Antibody substitutions against an IrrE N-terminal-like domain

The target was an IrrE N-terminal-like domain-containing protein from Streptosporangium, possibly just one domain of it. The site spanned helices in the middle and toward the end of the chain, together with a loop near the N-terminus.

The target sequence was: MRLPVQDGGWDRSPGVYDPVARRIGVGTVPSPSVSVCGHELGHACDHMDGFPSRAQLWAGLHRQCADHLASPYREDAGELFAECFACVLTRRVTRLIRLLGDEARAEGVYHWLSGRYGIG

The binder was an antibody Fv, and it began as: VH: QVQLQESGGGLVQPRGSLKLSCAASGFRFKYTIMNWVRQAPGKGLEWVARIRSKKKNYATYYADSVRDRFTISRDDSQSMLYLQMNNLKTEDTGIYYCVRSNALKGFDYWGQGTTLTVSS VL: DIQLTQSPSSLAVSAGEKVTMNCKSSQNLLDSDFGLSALAWYRQKPGQSPKLLIYWASNRQSGVPDRFTGSGSGTDFTLTISSVQAEDLAVYYCKQSLKGPTFGGGTKLEIK

This is the structural model for those sequences.
Amino acid sequence: MRLPVQDGGWDRSPGVYDPVARRIGVGTVPSPSVSVCGHELGHACDHMDGFPSRAQLWAGLHRQCADHLASPYREDAGELFAECFACVLTRRVTRLIRLLGDEARAEGVYHWLSGRYGIG
Amino acid sequence: QVQLQESGGGLVQPRGSLKLSCAASGFRFKYTIMNWVRQAPGKGLEWVARIRSKKKNYATYYADSVRDRFTISRDDSQSMLYLQMNNLKTEDTGIYYCVRSNALKGFDYWGQGTTLTVSS
Amino acid sequence: DIQLTQSPSSLAVSAGEKVTMNCKSSQNLLDSDFGLSALAWYRQKPGQSPKLLIYWASNRQSGVPDRFTGSGSGTDFTLTISSVQAEDLAVYYCKQSLKGPTFGGGTKLEIK
């Protein structure tokens, strides 16, 4: 089931608000990849699978995260896809949560990628 | 592999109480939105309750039919989901499913169910 | 609440035939962020729990055969099985998740 918008599924509630973490990690300095090789493998999988990063599901996910994301992930859904892939491949769930800004979002993405590509 | 196993169903008299349990494994339960869904004998499906993660203050949501009688709760240290049911009515009779929410796919995994019978 | 009406309530077909079943919502299910309708299809085989078939109206869950196709948007949705097999004997439910989740009444598929 997809979470209803009114029930705060993808919400950016005050509980996500951390002025120091947001200013350092999200809005001003791009986070380096958890794995350069994993990130590039993510791009390759995106390409070979017909660019799910450009499909409406991932475009919607990208829009929901946009205010939280740092560059280059805010501007490029393919970069977001590749970094999510890298986080799942390396099993760095805490880093995926920081990237996506929400625990349930991260867990949903983790299982979507692990189920589709056999990683994680 | 994801596993959800419900227990605690049984025969209860009207106005009685019963607590259902669901043991979860194979995913990060503490990050995941969890639900109860029920099915009356020979009937369709009805969503009953939802509970969010600790970071969302364990926020709970209920169907109108069970509000103020049922309480959903969770124990993240044991990966357990619960449904406390009070003031039971015959219309509460049915199979109760523990259900995981995936932020991208919705109700993507269901347990086997446990049966509640409310009868004099 | 958003009400979902499924039709037909039951049908019986021979193996190999095409089956179409419908789900109509009392409200538009379009999610503004995704540009997709928040509608899913579940299959419940006799004696089993429901299993996810289709999410966001047309996306097949992993492991679901190509013969299952979800289509439609807004308020009118269709599940199509292109060549029914014996194991498709089940009740099929639609579910919306735009608001508090609700299910349709189900369509029972029988194989002659």
């Amino acid at each position: 089931m997809r979470l209803p918008v009114q029930d705060g599924g993808w919400d950016r509630s005050p509980g996500v608000y951390d002025p120091v973490a947001r200013r350092i990690g999200v809005g001003t300095v791009p986070s380096p990849s958890v794995s350069v090789c994993g990130h590039e493998l993510g791009h390759a999988c995106d390409h070979m699978d017909g660019f799910p990063s450009r499909a409406q599901l991932w475009a919607g996910l990208h829009r929901q995260c946009a205010d939280h994301l740092a560059s280059p992930y805010r501007e490029d859904a393919g970069e977001l896809f590749a970094e999510c892939f890298a986080c799942v491949l390396t099993r760095r769930v805490t880093r995926l949560i920081r990237l996506l800004g929400d625990e349930a979002r991260a867990e949903g993405v983790y299982h979507w990628l692990s189920g589709r590509y056999g990683i994680g | 592999q994801v596993q959800l196993q419900e227990s605690g169903g049984g025969l209860v008299q009207p106005r009685g109480s019963l607590k259902l349990s669901c043991a979860a494994s194979g995913f990060r339960f503490k990050y995941t939105i969890m639900n109860w869904v029920r099915q009356a004998p020979g009937k369709g499906l009805e969503w009953v309750a939802r509970i969010r993660s600790k970071k969302k203050n364990y926020a709970t949501y209920y169907a109108d039919s069970v509000r103020d009688r049922f309480t959903i709760s969770r124990d993240d240290s044991q990966s357990m989901l619960y449904l406390q049911m009070n003031n039971l009515k015959t219309e509460d009779t049915g199979i109760y499913y523990c259900v995981r929410s995936n932020a991208l796919k919705g109700f993507d995994y269901w347990g086997q169910g446990t049966t509640l019978t409310v009868s004099s | 609440d958003i009400q979902l009406t499924q039709s037909p309530s039951s049908l019986a077909v021979s193996a190999g035939e095409k089956v179409t079943m419908n789900c109509k919502s009392s409200q538009n299910l379009l999610d503004s962020d995704f540009g997709l309708s928040a509608l899913a299809w579940y299959r419940q085989k006799p004696g089993q729990s429901p299993k996810l078939l289709i999410y966001w109206a047309s996306n097949r869950q992993s492991g679901v055969p190509d013969r299952f196709t979800g289509s439609g948007s807004g308020t009118d949705f269709t599940l199509t099985i292109s060549s029914v097999q014996a194991e498709d004997l089940a009740v099929y439910y639609c579910k919306q998740s735009l608001k508090g989740p609700t299910f349709g009444g189900g369509t029972k598929l029988e194989i002659k």

HC and LC mark the binder's heavy and light chains, each numbered sequentially rather than by an antibody scheme. Residues without either label are the target's. Every structure and every effect on binding here came from computation, not experiment. The starting design served as the first lead.

The first candidate, bearing HC K56T, LC D31P and LC F34L, was predicted to engage the target far less tightly than the current lead. No reliable pose emerged. The substitutions removed salt bridges from HC K56 to D102 and from LC D31 to R2, along with an aromatic ring that lay against R2, L57, G60, L61 and Q64. Any of these losses could have mattered.

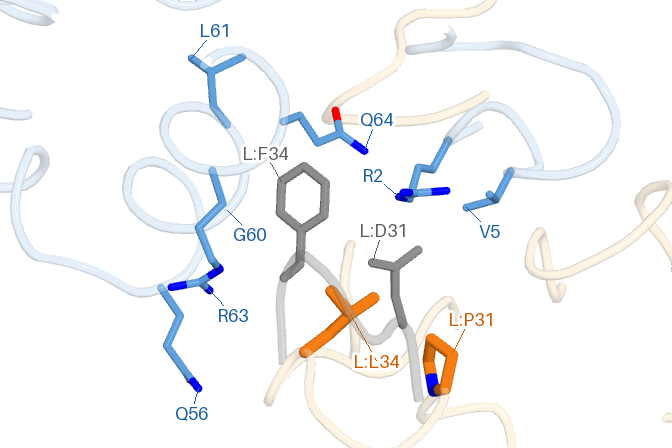
LC F34L and D31P overlaid on the lead's pose near R2, L61 and Q64, with old side chains gray, new ones orange and target residues blue. Only one of the repeated predictions is pictured each time, with dashes for its possible hydrogen bonds; the text goes by what most predictions agree on, which may be fewer bonds.

With HC A103Y, LC D33I and LC G100Q, the binder was expected to bind about as tightly. The tyrosine reached G8, A104 and R105 and hydrogen-bonded to Q64. The isoleucine traded a hydrogen bond to Q64 for packing against R12 and Q64, and the glutamine met W10. But the pose shifted and HC R28 lost its salt bridge to E107, so gains and losses may have cancelled. The lead stayed.

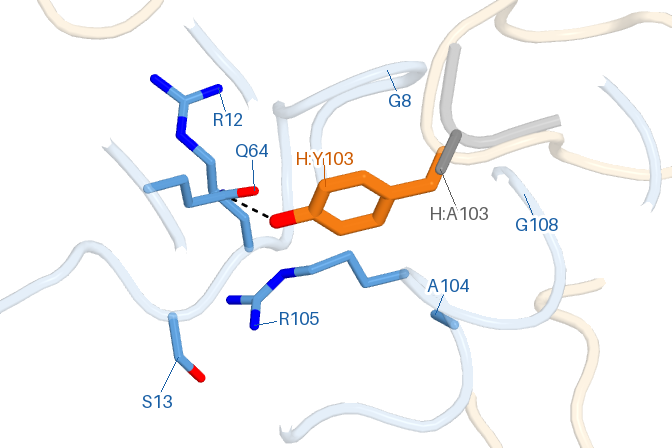
HC A103Y with G8, Q64, A104 and R105.

Compared with the current lead, the candidate carrying LC Y55K and LC L98F showed a large loss of predicted affinity. It could not be placed with confidence. LC Y55, a framework residue, had hydrogen-bonded to W112, while LC L98 only grazed P4 and V5. Losing the tyrosine's bond was a plausible cause, though the added ring could also have been responsible.

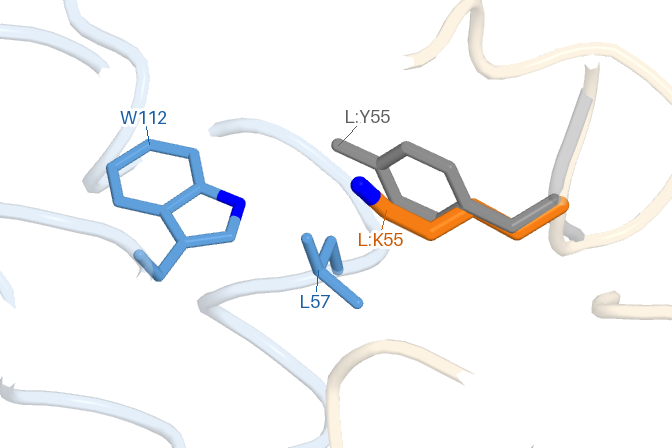
LC Y55K overlaid on the lead's pose near L57 and W112.

The binder bearing HC R28T was modelled as engaging the target less tightly. In CDR-H1, the arginine had lain along V93, E107 and Y110, holding E107 through both a salt bridge and a backbone hydrogen bond. Threonine, short and uncharged, hardly reached E107, and the pose moved.

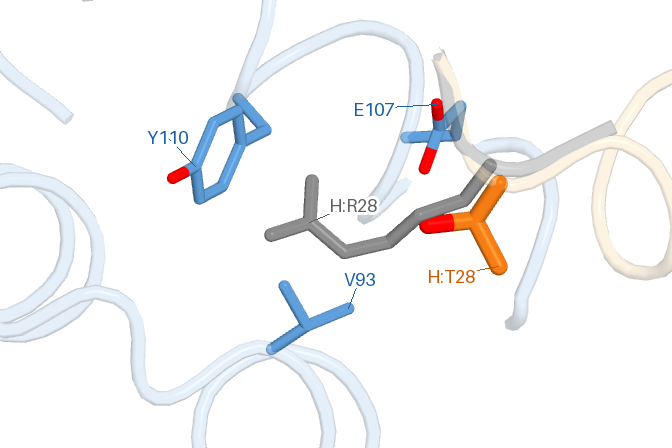
HC R28T with V93, E107 and Y110.

With HC R28K, the binder was expected to bind less tightly. Lysine kept the charge and still leaned on V93 and E107, but the salt bridge, the backbone bond and the Y110 contact disappeared as the pose shifted. This suggested that arginine's broad, flat guanidinium group offered something that charge alone did not.

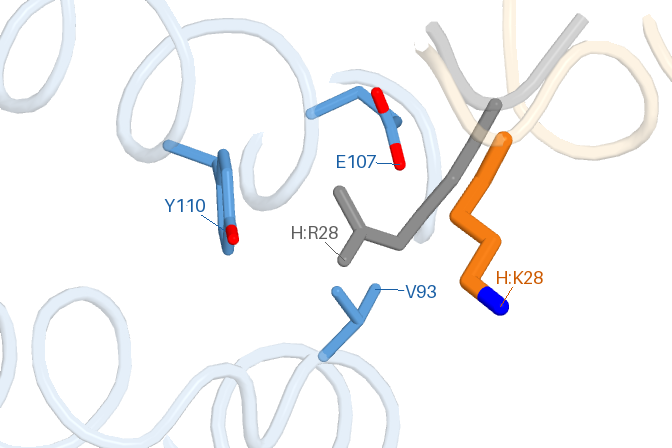
HC R28K with V93, E107 and Y110.

The candidate carrying HC T32G showed a loss of predicted affinity. The threonine had only brushed E107, and glycine made no lasting contact, so the contacts explained little. Glycine may have loosened CDR-H1, and the pose did change.

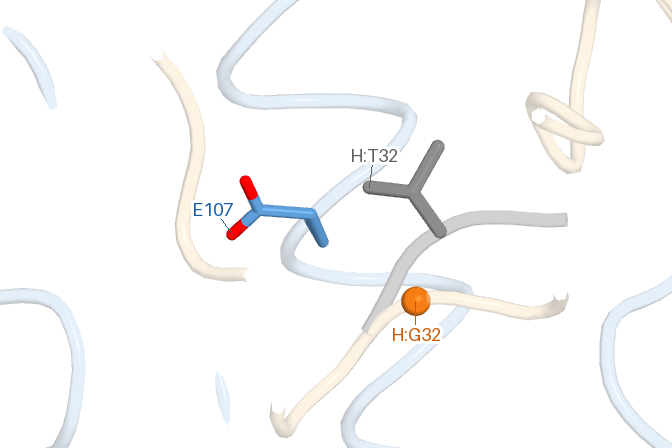
HC T32G with E107.

The binder bearing LC F34L alone was predicted to engage the target far less tightly, and it had no dependable pose. This substitution was therefore enough for a loss like the first candidate's. Leucine is hydrophobic too, but it probably could not cover the helix face around G60 as a flat ring did.

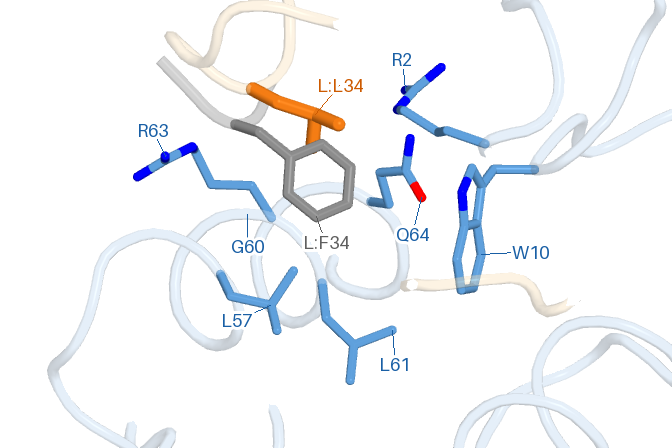
LC F34L overlaid on the lead's pose near L57, G60, L61 and Q64.

With LC S62G and LC K99E, the binder was expected to bind about as tightly. Both positions sat at the rim, where the serine had skimmed G115 and the lysine P4. Glycine lost its contact, and glutamate just reached L3. The shifted pose added salt bridges from LC D33 to R12 and LC K95 to D7, without a net benefit, so neither substitution was kept.

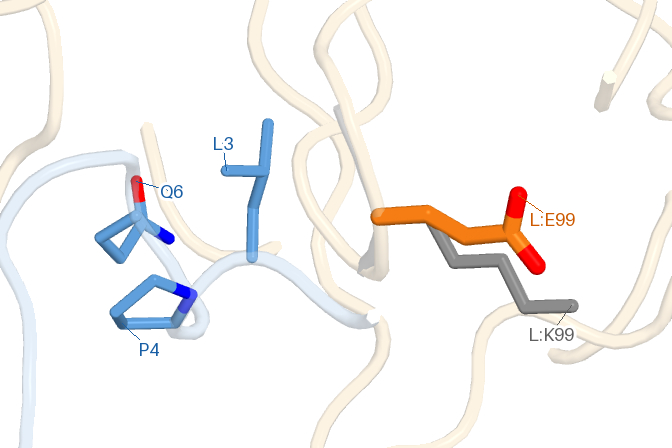
LC K99E with L3, P4 and Q6.

Against the current lead, the candidate carrying HC I33V and LC L98S showed a steep drop in predicted affinity. No credible pose was found. HC I33 had rested on L3 and A104, and LC L98 lay at the edge of the N-terminal loop. Both substitutions removed hydrophobic bulk, but their effects could not be separated.

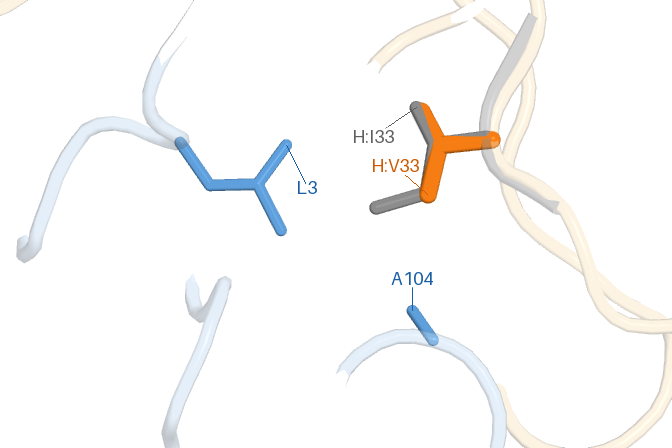
HC I33V overlaid on the lead's pose near L3 and A104.

The binder bearing HC R52D, HC A103G and LC F34Y was modelled as engaging the target far less tightly. Its pose was uncertain. The substitutions reversed a charge beside G8 and G9, made CDR-H3 more flexible near A104 and G108, and added a hydroxyl to the ring over G60. No single one could be blamed.

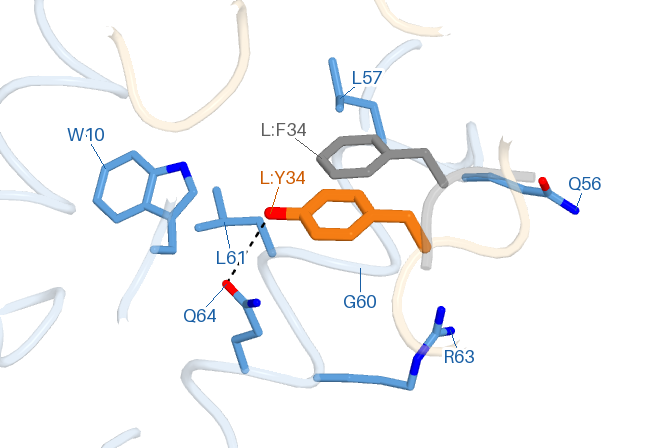
LC F34Y with L57, G60, L61 and Q64.

With LC F34Q, the binder was expected to bind less tightly. In a shifted pose, the new residue hydrogen-bonded to Q64, R63 and the backbone of L57, but kept its packing only against G60. Neighbouring LC G35 also lost its backbone bond to Q56. Polar bonds apparently could not replace the ring's broad coverage.

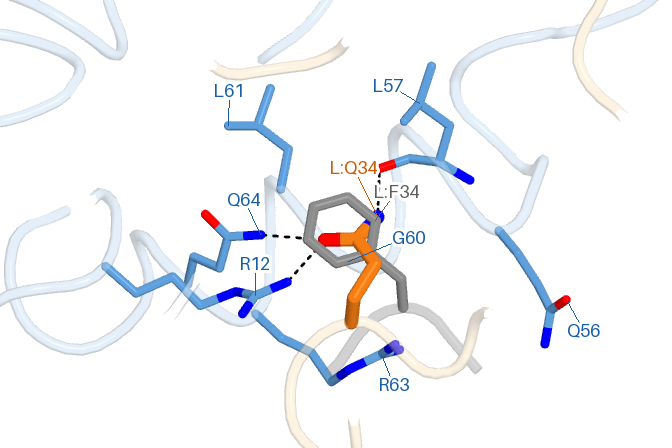
LC F34Q with L57, G60, R63 and Q64.

The candidate carrying HC S53L and LC L36M showed a gain in predicted affinity and became the current lead. In CDR-H2, the leucine gave up serine's hydrogen bond to E103 and nestled against E103 and A104, while the shifted pose let HC K55 form a salt bridge to E103. In CDR-L1, the longer methionine extended the contact from Q56 to L57. Extra nonpolar burial likely helped, though the credit belonged to the pair.

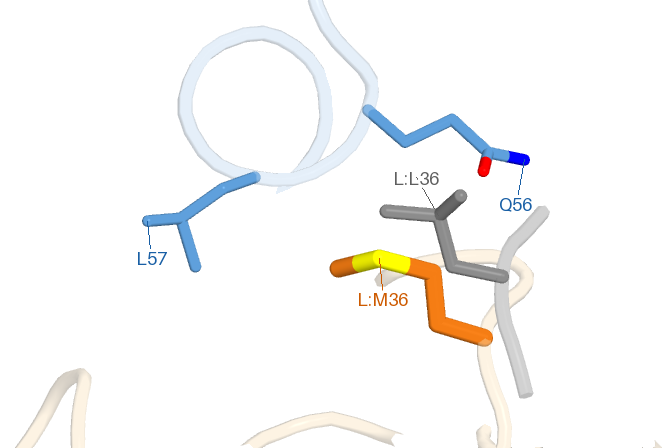
LC L36M with Q56 and L57.

The binder bearing LC G35Y, LC W56Q and LC G100Y was predicted to engage the target far less tightly than this new lead. It lacked a convincing pose. LC G35 had bonded to Q56 through its backbone, while LC W56 lightly touched R12 and L57, and LC G100 grazed W10. Large rings in place of two glycines may have crowded the interface or distorted the loops.

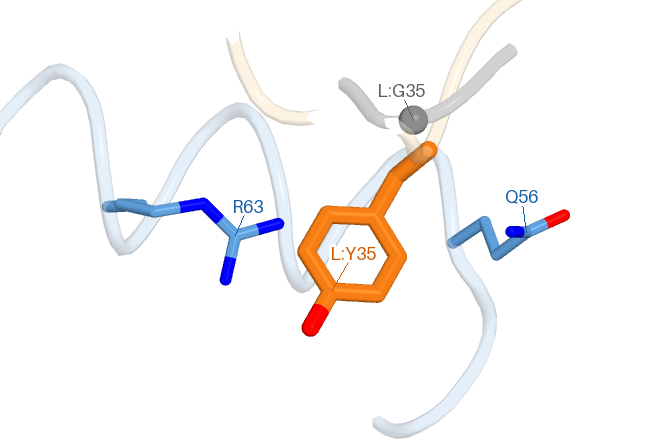
LC G35Y overlaid on the lead's pose near Q56 and R63.

With LC D33I alone, the binder was expected to bind more tightly, and this candidate became the current lead. By now the aspartate contributed only a backbone hydrogen bond to R63. Isoleucine preserved that bond and added packing against R12 and Q64, presumably using the carbon stretches of those polar side chains. Its earlier, neutral showing had come in a different background, with two other substitutions.

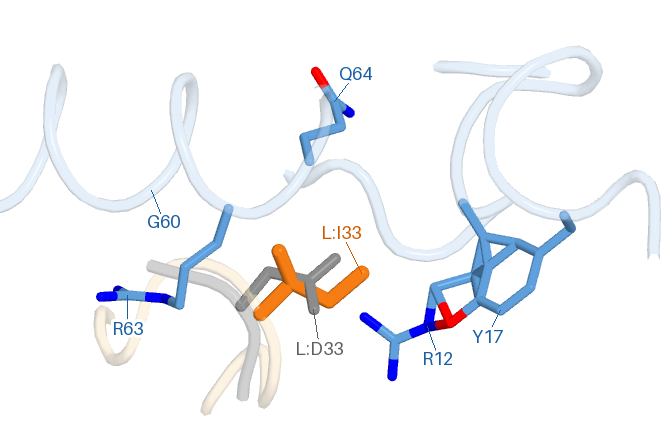
LC D33I with R12, R63 and Q64.

Compared with that lead, the candidate carrying HC R28T showed a loss of predicted affinity. This time the threonine hydrogen-bonded to E107 through both backbone and side chain. It still lacked the salt bridge and the reach to V93 and Y110, which again pointed to arginine's combination of length and charge.

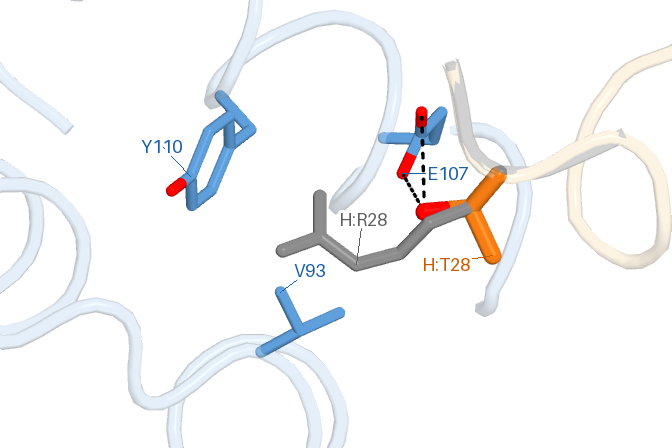
HC R28T with V93, E107 and Y110.

The binder bearing HC R50Y, HC R52P and HC L53F was modelled as engaging the target far less tightly. No trustworthy pose resulted. These CDR-H2 positions had contacted V5, the edge of D11, and E103 and A104, respectively. Two positive charges were gone, and a proline between two new rings may have reshaped the loop.

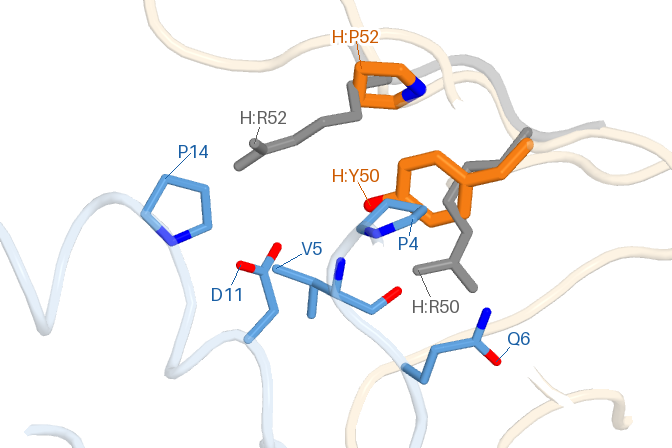
HC R50Y and R52P overlaid on the lead's pose near V5, D11 and P14.

With HC K55S, HC K105M and LC F34Y, the binder was expected to bind more tightly, and all three were carried forward. Serine hydrogen-bonded to E103, where lysine had by then only packed. Methionine kept the contact with W112 without bringing a charge to its ring. Tyrosine retained phenylalanine's contacts and added R12 and a hydrogen bond to Q64, while the shifted pose restored the HC K56 salt bridge to D102. No substitution could take sole credit, but the tyrosine's earlier loss probably reflected its companions or background.

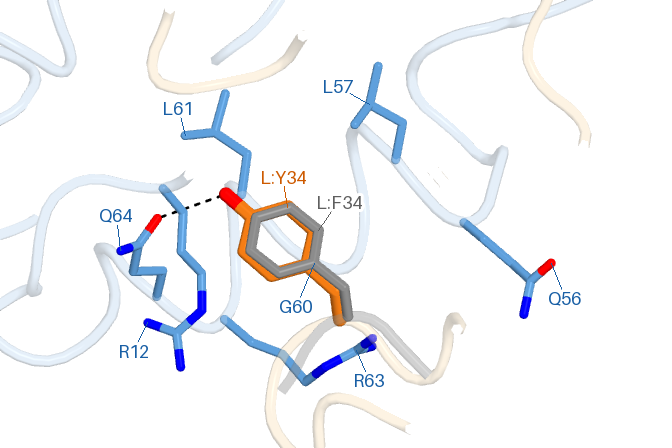
LC F34Y with R12, L57, G60, L61 and Q64.

That candidate was the best overall, with a confidently modelled interface and far stronger predicted binding than the start. It carried HC S53L, K55S and K105M, and LC D33I, F34Y and L36M.

Its sequence was: VH: QVQLQESGGGLVQPRGSLKLSCAASGFRFKYTIMNWVRQAPGKGLEWVARIRLKSKNYATYYADSVRDRFTISRDDSQSMLYLQMNNLKTEDTGIYYCVRSNALMGFDYWGQGTTLTVSS VL: DIQLTQSPSSLAVSAGEKVTMNCKSSQNLLDSIYGMSALAWYRQKPGQSPKLLIYWASNRQSGVPDRFTGSGSGTDFTLTISSVQAEDLAVYYCKQSLKGPTFGGGTKLEIK

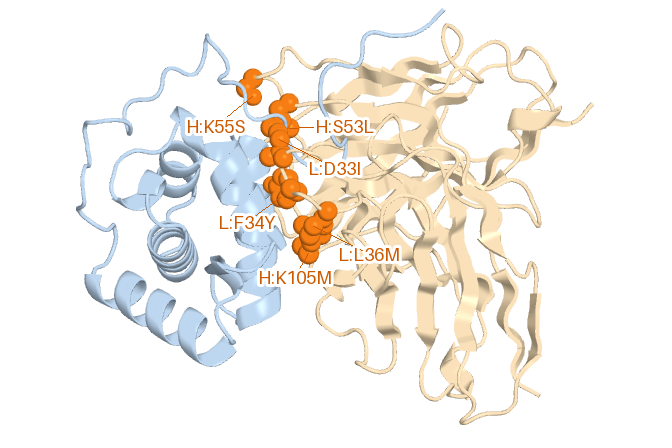
The final complex, with the target pale blue, the binder pale orange and the substituted side chains as orange spheres.

The predictions favored two anchors most clearly: arginine at HC 28, spanning V93, E107 and Y110, and an aromatic ring at LC 34, covering L57, G60, L61 and Q64. They also favored isoleucine at LC 33 against R12 and Q64. As parts of combinations, they supported nonpolar side chains at HC 53, HC 105 and LC 36, and a small hydrogen-bonding one at HC 55. In the final model, HC L104 and LC Y55 also held W112, HC K56 paired with D102, and CDR-L3, HC W47, HC R50 and HC Y61 gathered around the loop bearing W10.

The predictions argued against lysine or threonine at HC 28, leucine or glutamine at LC 34, and glycine at HC 32. With less certainty, since these came in groups, they discouraged replacing LC Y55, adding bulk at LC G35, trimming HC I33 and removing the CDR-H2 arginines. Overall, they favored closer packing around the two anchors, with the backbone hydrogen bonds left intact.